# Reshaping a nanobody against a TetR family regulator

The surface covered by this nanobody was almost entirely helical, with hydrophobic patches set among charged and polar side chains. It belonged to a TetR family transcriptional regulator from Paenibacillus.

Target sequence: MERQIEKQHQMRQKLTNRLLLHVRKNGFQGLKMDEISKIMDISRATLYKYFSTKEDIITFIVSAFVEYIHEIIEDSDSDQLFVQRFQQTFEQTILLKEYITDIFLRELENSYPENYERLKEAMKQREDQELAFYDEGIKEGFFNKIDGRLIIMQDEILSNVLDVKYLMENHLTVYQVLFDYYTLKKFQLFKPDKIKMMDDNLMIPRIEHMAQKISKNLY

Starting nanobody: EVQLVESGGGLVQAGGSLRLSCAASGFDIDNYLETWYRQAPGKEREWVAAIYDNSYIYYADSVKGRFTISRDNSKNTVYLQMNSLKPEDTAVYYCNVIPDIYDLPSKDYWGQGTQVTVSS

The two are predicted to dock like this:
């Protein structure tokens, strides 16, 4: 019983992973179950074995996003050094912008408002945790006195710079942009005597991984 | 159940070699970013080597030319070959993986660590 439930959940994850890039990039409102089965590379009969409706699939996706958001909020209270928590927060910001696209949110609100509200509430909880982190940095003497709301708003620049036209015209790679933005936030936020405590090399494999995947999606 | 199990640690003389393994179960390690970290007593955890898609391999400056990271997807295992070991390589070595960023999100997975001790 428990092994069968776990096996079915793992299959749902595998099938959903095949659909995610399409849903995040193009949305889901125009998709029919026939088209979904083709994207997942399975028969309609097999699709219905795991998901009864399109709403079931989208609910599964939203639940995974909400669970992830709750996990990263919980992890932020760990025993990590403050400079490592900054690096973790930076990576999570990039990942969340890639996971939860504007088109997905808009179509979710229009089609499945209960799922939209679940996701919106989780995103709000993460924003509150980020604000608390920035306030903690100021209180503990790590950060310059900068309004955390401005820092969160500044992260919206990523959608402008992770753009094919911008990158091509300026001869930039996704890696260069992400690492430069990491460097920008570091120097904006940290007091000079605290910057020396940070090992930027910890970010290299993680930013490279994100950059390779984001580049494939852009081009 | 997702698990990462490190093995291959031990006591070795300076100049010697060890091969660490990170075996994954409960998921396929294919298309995951695997990173080896190490932490010596009283020191910060530091990055050692990373591998993604067999095509992207990175090393920390302190281990370049001495350590080699590799992946065997048929065994669902990542390896760290450590040659020319020095006393300063003494640490607990941890395996860390993160999934493809376009898959359903999950937190990092960590192994329990394996002790490497290099005597002078």
């Amino acid at each position: 019983m428990e092994r069968q439930i776990e096996k079915q959940h793992q299959m749902r994850q595998k099938l959903t992973n095949r659909l995610l890039l399409h849903v995040r990039k193009n949305g889901f409102q125009g998709l029919k179950m026939d088209e979904i089965s083709k994207i997942m590379d399975i028969s309609r009969a097999t699709l219905y074995k795991y998901f009864s409706t399109k709403e079931d699939i989208i609910t599964f996706i939203v639940s995974a996003f909400v669970e992830y958001i709750h996990e990263i909020i919980e992890d932020s209270d760990s025993d990590q050094l403050f400079v490592q928590r900054f690096q973790q927060t930076f990576e999570q910001t990039i990942l969340l912008k890639e996971y939860i696209t504007d088109i997905f949110l808009r179509e979710l609100e229009n089609s499945y408002p209960e799922n939209y509200e679940r996701l919106k509430e989780a995103m709000k909880q993460r924003e509150d945790q980020e604000l608390a982190f920035y306030d903690e940095g100021i209180k503990e003497g790590f950060f310059n006195k900068i309004d955390g709301r401005l820092i969160i708003m500044q992260d919206e620049i990523l959608s402008n710079v992770l753009d094919v036209k911008y990158l091509m015209e300026n001869h930039l790679t996704v890696y260069q942009v992400l690492f430069d933005y990491y460097t920008l936030k570091k120097f904006q936020l940290f007091k000079p005597d605290k910057i020396k405590m940070m090992d930027d090399n910890l970010m290299i494999p993680r930013i490279e991984h994100m950059a390779q995947k984001i580049s494939k999606n852009l081009y | 159940e997702v698990q990462l199990v490190e093995s291959g640690g031990g006591l070795v003389q300076a100049g010697g070699s060890l091969r660490l393994s990170c075996a994954a179960s409960g998921f396929d390690i294919d298309n995951y970013l695997e990173t080896w970290y190490r932490q010596a007593p009283g020191k910060e955890r530091e990055w050692v080597a990373a591998i993604y898609d067999n095509s992207y391999i990175y090393y920390a400056d302190s281990v370049k030319g001495r350590f080699t990271i590799s992946r065997d997807n048929s065994k669902n295992t990542v390896y760290l070959q450590m040659n020319s070991l020095k006393p300063e390589d003494t640490a607990v070595y941890y395996c860390n993986v993160i999934p493809d960023i376009y898959d359903l999100p999950s937190k990092d997975y960590w192994g329990q660590g394996t002790q490497v001790t290099v005597s002078s």

All structures and binding effects here were computed, and only experiments could confirm them. Numbering runs sequentially along each chain, not by an antibody scheme.

At the start, the binder's framework and CDR2 lay along the target helix carrying P205, R206 and K213, while CDR3 reached across to target L20, F65 and Y99. Each mutant was built on the running best and compared with it.

## D108Y

Replacing D108 in the binder's CDR3 with tyrosine was predicted to be deleterious. The aspartate had formed a salt bridge with target R206. Tyrosine instead lay against target Q88 and hydrogen-bonded to E91, and the binder shifted. These new contacts apparently could not make up for the charge pair.

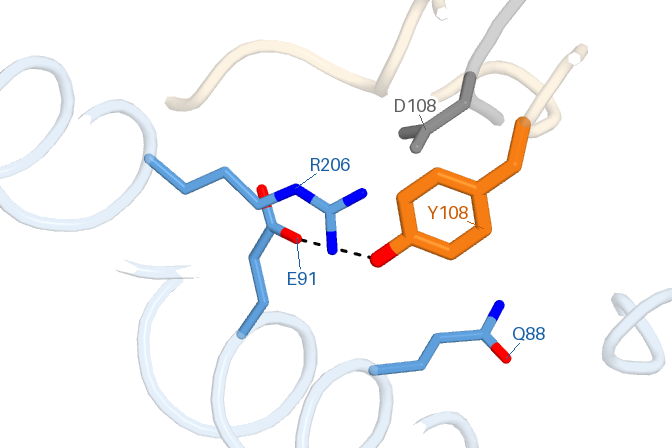
D108Y, with the old side chain in gray, the new one in orange, and target Q88, E91 and R206 in blue. These views use one predicted model apiece and draw its polar contacts as dashes; the text counts only contacts that most of the models share.

## D108W

Tryptophan at the same position was also predicted to be deleterious. Its ring rested on target Q88 and R206, again in a shifted pose. Touching the arginine seemed a poor substitute for balancing its charge.

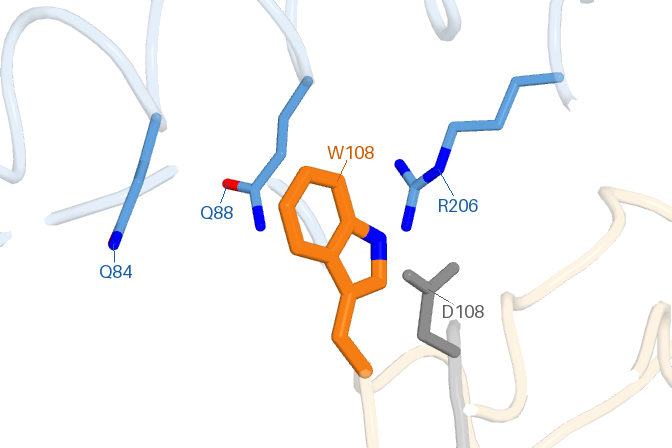
D108W beside target Q84, Q88 and R206.

## D108F

For D108F, the prediction was again deleterious. This mutant could not be placed reliably, leaving its contacts unknown. All three aromatics had removed the carboxylate, which suggested that the salt bridge mattered, and D108 stayed.

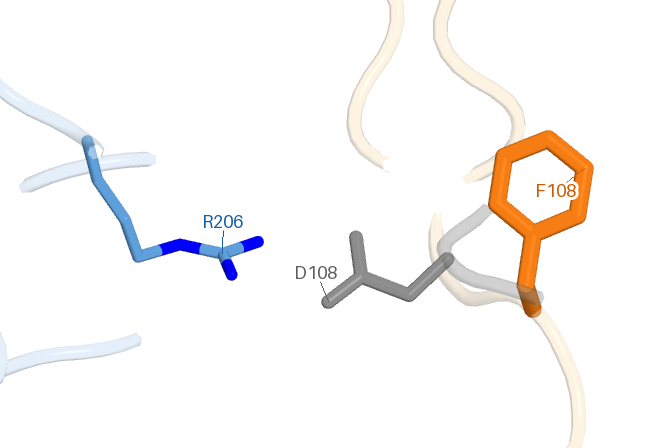
D108F, overlaid on the earlier pose, near target R206.

## T35Y/P99H/Y102L

Together, T35Y in CDR1 and P99H/Y102L in CDR3 were predicted to be strongly deleterious. Binder T35 and P99 had only grazed the target, whereas Y102 had contacted target L21, R24, K213 and N217 and hydrogen-bonded to E98. With three replacements and no dependable pose, the cause remained open.

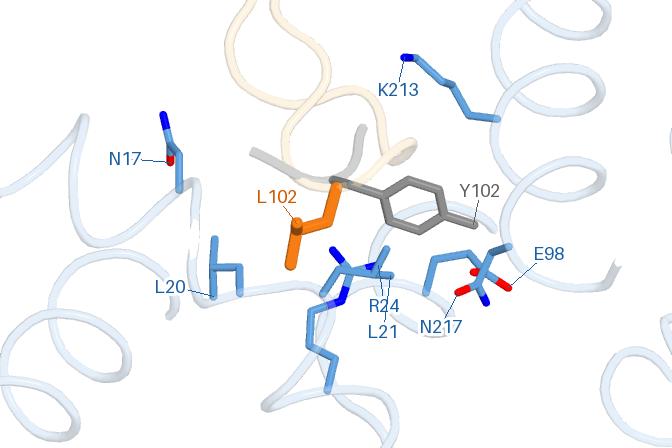
Y102L, overlaid on the earlier pose, among target residues including L21, R24, E98 and K213.

## K107R

The CDR3 replacement K107R was predicted to be neutral. Lysine had scarcely reached the target, while arginine formed salt bridges with target E71, E74 and D75. Exposed charge pairs compete with water, which may explain why they added so little. The starting design remained the running best.

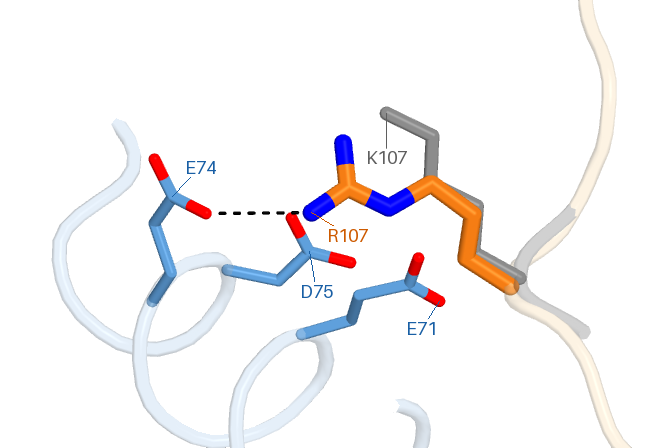
K107R facing target E71, E74 and D75.

## Y56G

Removing a CDR2 side chain with Y56G likewise gave a neutral prediction. The tyrosine's packing and hydrogen bond with target Q212 disappeared, but binder Y52 picked up a hydrogen bond to that glutamine, perhaps compensating. The replacement was not kept.

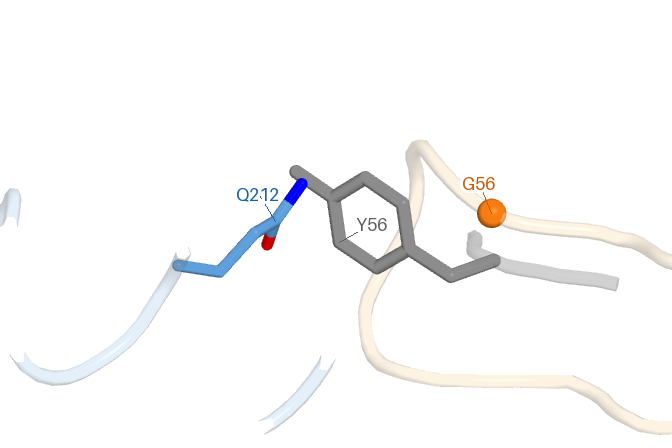
Y56G next to target Q212.

## I98Y/P99V/Y102K

The CDR3 mutant I98Y/P99V/Y102K was predicted to be deleterious. It enlarged the residue beside target R206, removed a proline's backbone constraint, and exchanged a well-connected ring for a flexible cation. Any of these might have hurt, and the modelled pose was too uncertain to interpret.

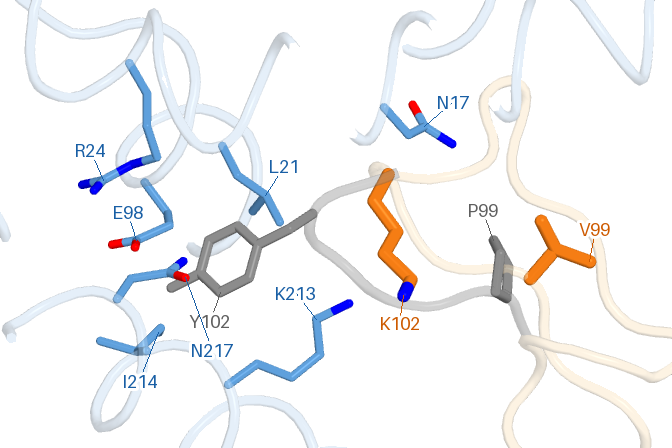
Y102K and P99V, with target residues including L21, R24, E98 and K213.

## I98G

On its own, I98G in CDR3 was predicted to be strongly beneficial, and it became the running best. Isoleucine had pressed against target R206, which glycine hardly touched. In CDR1, binder L33 now met R206, and the backbone of binder N31 hydrogen-bonded to target H209 and K213. Although some other contacts were lost, removing a branched side chain plausibly let the loops settle better against the helix.

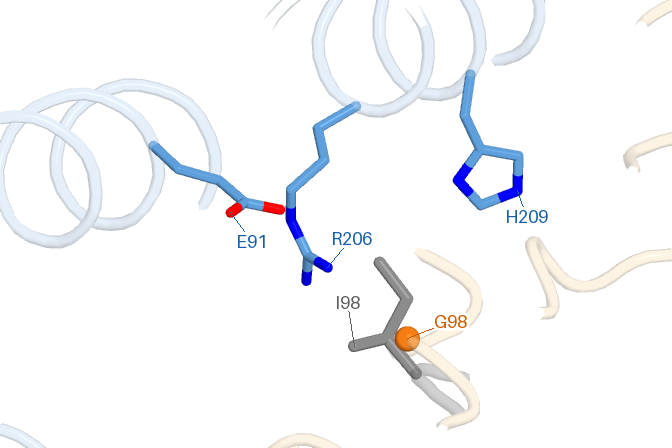
I98G near target E91, R206 and H209.

## N31W/D100W/I101H

Combining N31W in CDR1 with D100W/I101H in CDR3 was predicted to be strongly deleterious. All three original residues had engaged target K213, with D100 supplying a salt bridge. In the altered pose, binder W31 met target Q10 and K14, W100 met target H209, and H101 met target Q13. Abandoning K213 probably contributed, though no single replacement could be blamed.

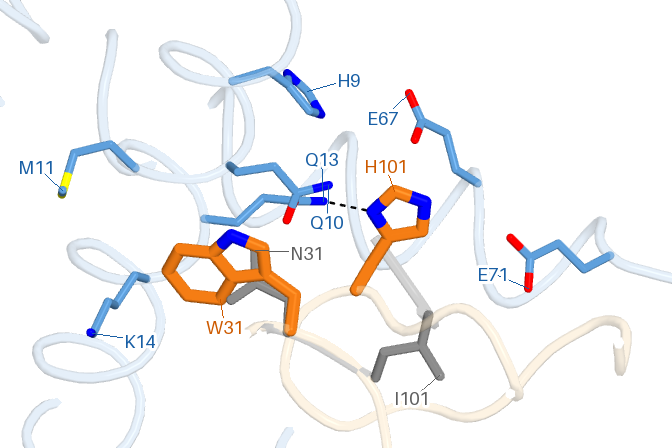
I101H and N31W, with the old binder overlaid on the new pose, near target residues including Q10, Q13 and K14.

## Y102R

A strongly deleterious effect was predicted for Y102R. This CDR3 tyrosine had nestled against target L21, K213 and N217 and hydrogen-bonded to the backbone of the last two. Arginine merely brushed target N17 and K213. A flexible, positive side chain seemed ill suited to a site bordered by leucine and lysine.

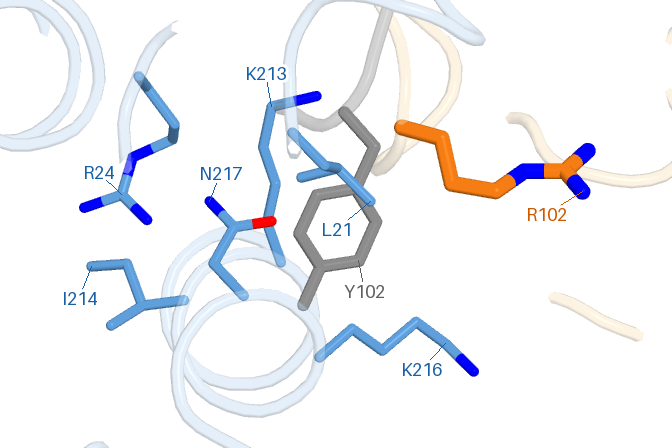
Y102R among target residues including L21, R24, K213 and N217.

## Y32N/A50I/L104Y

Y32N/A50I/L104Y, with one replacement in each CDR, was predicted to be highly deleterious. Binder N32 made no lasting contact, I50 added target L202 to its packing, and Y104 stayed near target L20 and A64 but lacked leucine's contacts with F60 and I61. The salt bridge from binder D100 to target K213 also vanished. Extra bulk may have disturbed the fit, but the three effects could not be separated.

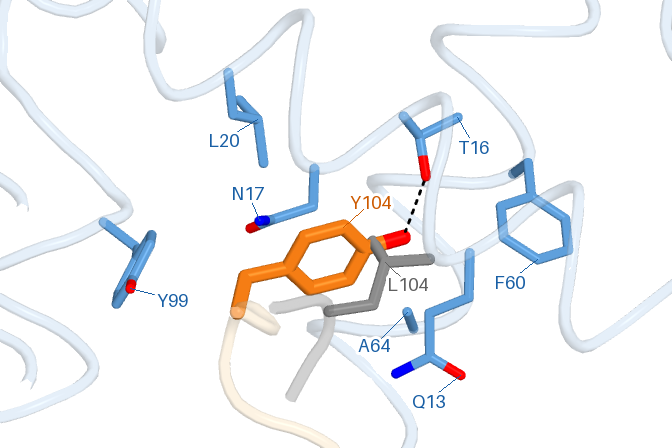
L104Y among target residues including T16, N17, L20, F60 and A64.

## D103P

The prediction for D103P, within CDR3, was deleterious. Aspartate had rested on target N17, whereas proline met target A64 in a shifted pose, and binder N31 lost both backbone hydrogen bonds. Proline restricts backbone angles and may have bent the loop unfavorably.

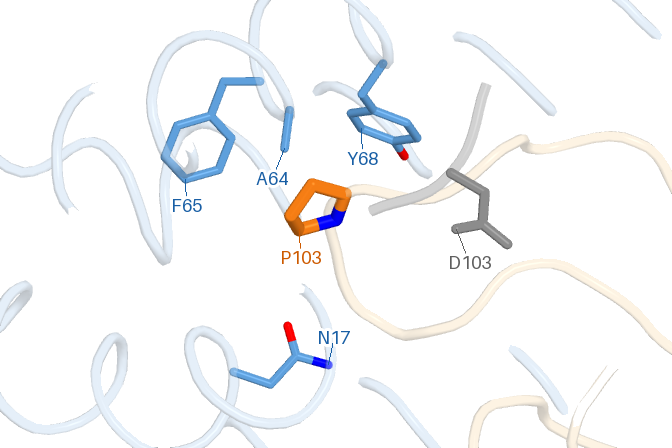
D103P, with the old binder overlaid on the new pose, near target N17, A64, F65 and Y68.

## G98N

G98N was predicted to be deleterious relative to the glycine in the running best. Asparagine gained a hydrogen bond to target H209, but the backbone of binder N31 lost its bonds to target H209 and K213. As with isoleucine, a larger side chain here may have hindered close approach.

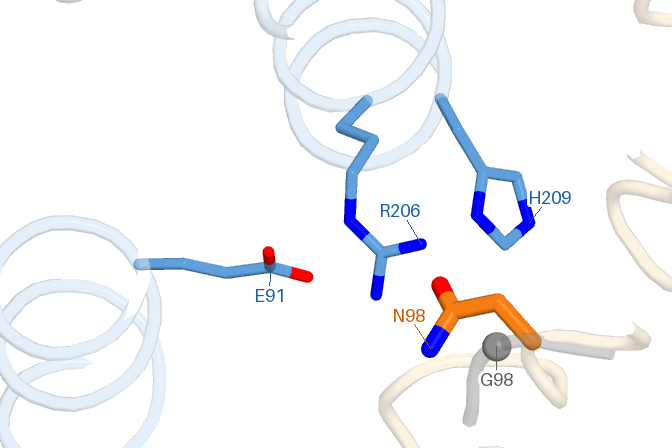
G98N beside target E91, R206 and H209.

## T35Y

Tested alone, the CDR1 replacement T35Y was predicted to be strongly deleterious. Threonine had only skimmed target R206, while tyrosine contacted target L202, P205 and R206 and hydrogen-bonded to the L202 backbone. These richer contacts did not explain the result, although crowding was one possibility.

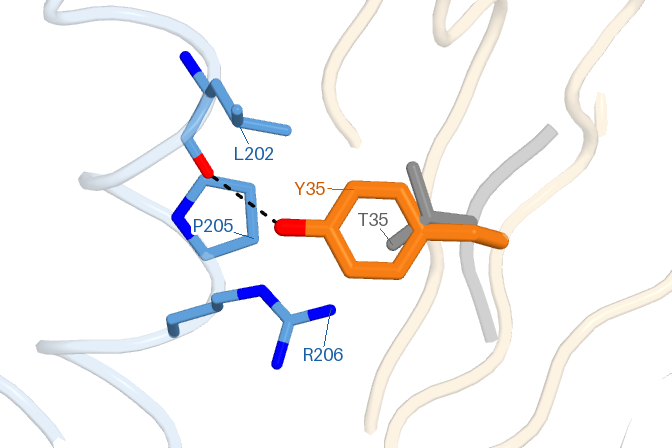
T35Y against target L202, P205 and R206.

## Y56R/Y102I/P105L

The mutant joining Y56R in CDR2 to Y102I/P105L in CDR3 was predicted to be severely deleterious. The binder moved, leaving its R56 near the like charge of target K216. Binder I102 lacked tyrosine's hydrogen bonds, and L105 left the patch formed by target A64, F65, Y68 and Y99. Both repulsion and lost packing could have contributed.

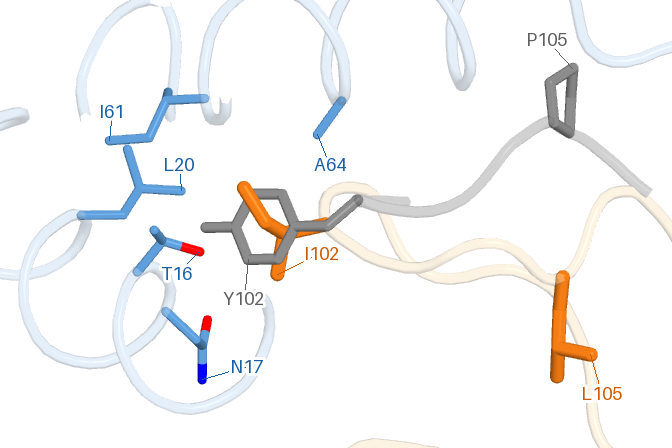
Y102I and P105L, with the old binder overlaid on the new pose, near target T16, N17, L20, I61 and A64.

## G98A

Adding a methyl group through G98A was predicted to be beneficial, making this mutant the running best. Alanine lightly touched target H209 as well as R206. Binder D100 gained packing against target K213, while binder N31 lost its bond to H209. The contacts changed little, so perhaps alanine steadied the backbone while remaining small enough to fit.

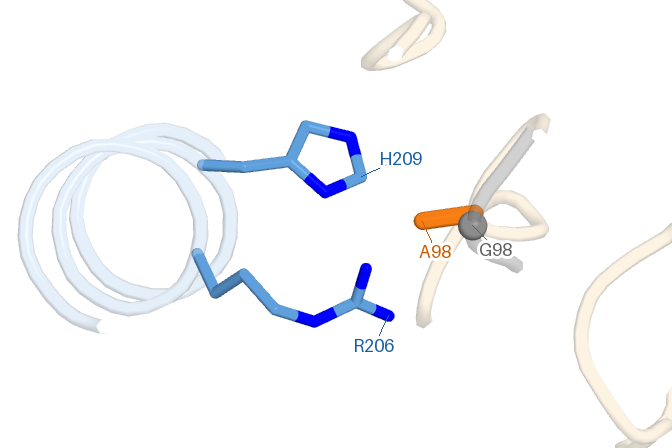
G98A beside target R206 and H209.

## P105L

By itself, P105L was predicted to be deleterious. The CDR3 proline had sat against target A64, F65, Y68 and Y99, but leucine found no stable contact and the binder shifted. Since both are hydrophobic, proline's compact ring or its hold on loop shape probably made the difference.

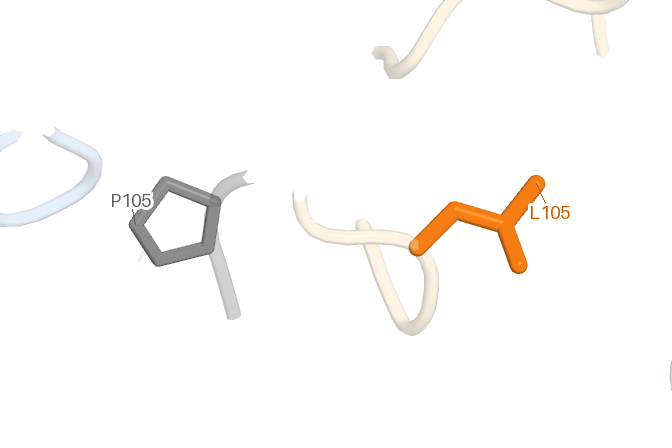
P105L, with the old binder overlaid on the new pose and no target residue near enough to draw.

## Y52L/Y56R/S106Y

Y52L/Y56R in CDR2, together with S106Y in CDR3, was predicted to be beneficial, and all three replacements were kept. Binder Y52 had contacted target H209 and Q212, whereas leucine lay against P205, E208 and H209. Binder R56 traded tyrosine's hydrogen bond with target Q212 for a salt bridge with E208. Binder Y106 packed against target Y68 and L95, where serine had hardly reached Y68.

Charge pairing and added hydrophobic contact were both plausible contributors, but no replacement was isolated. The same R56 had earlier sat beside a target lysine, so its role appeared to depend on the pose.

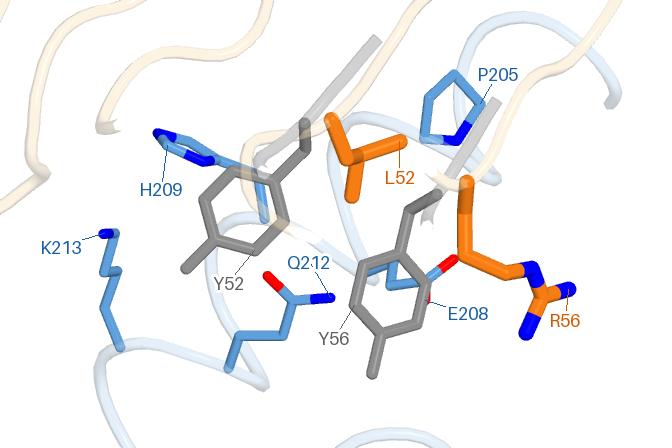
Y52L and Y56R along target P205, E208, H209, Q212 and K213.

## Y52L/Y56R/I98A/S106Y

The best design overall carried Y52L/Y56R/I98A/S106Y. Together these were predicted to be strongly beneficial relative to the start, and the interface was modelled with confidence.

Final nanobody: EVQLVESGGGLVQAGGSLRLSCAASGFDIDNYLETWYRQAPGKEREWVAAILDNSRIYYADSVKGRFTISRDNSKNTVYLQMNSLKPEDTAVYYCNVAPDIYDLPYKDYWGQGTQVTVSS

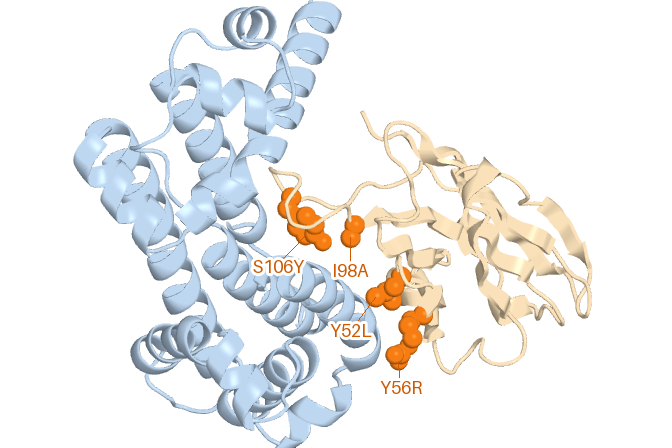
The whole final complex, with the target in pale blue, the binder in pale orange, and side chains differing from the start as orange spheres.

## What this target wanted from a binder

The predictions favored a binder that matched the charges along one target helix: binder D108 with target R206, binder D100 and D53 with target K213, and, less certainly, binder R56 with target E208. Binder L33, W47, A50, L52 and Y58 supplied packing around target L202, P205 and H209.

In CDR3, they favored a very small residue at 98, with alanine the best tried, along with tyrosine at 102 and proline at 105. Binder I101 and L104 covered hydrophobic target residues, and Y106 extended that coverage, though none of these three positions was tested alone.

The predictions argued against aromatics in place of binder D108, tyrosine at 35, larger side chains at 98, arginine at 102 and proline at 103. Extra contacts alone were a poor guide, and the largest predicted step forward came from removing a side chain.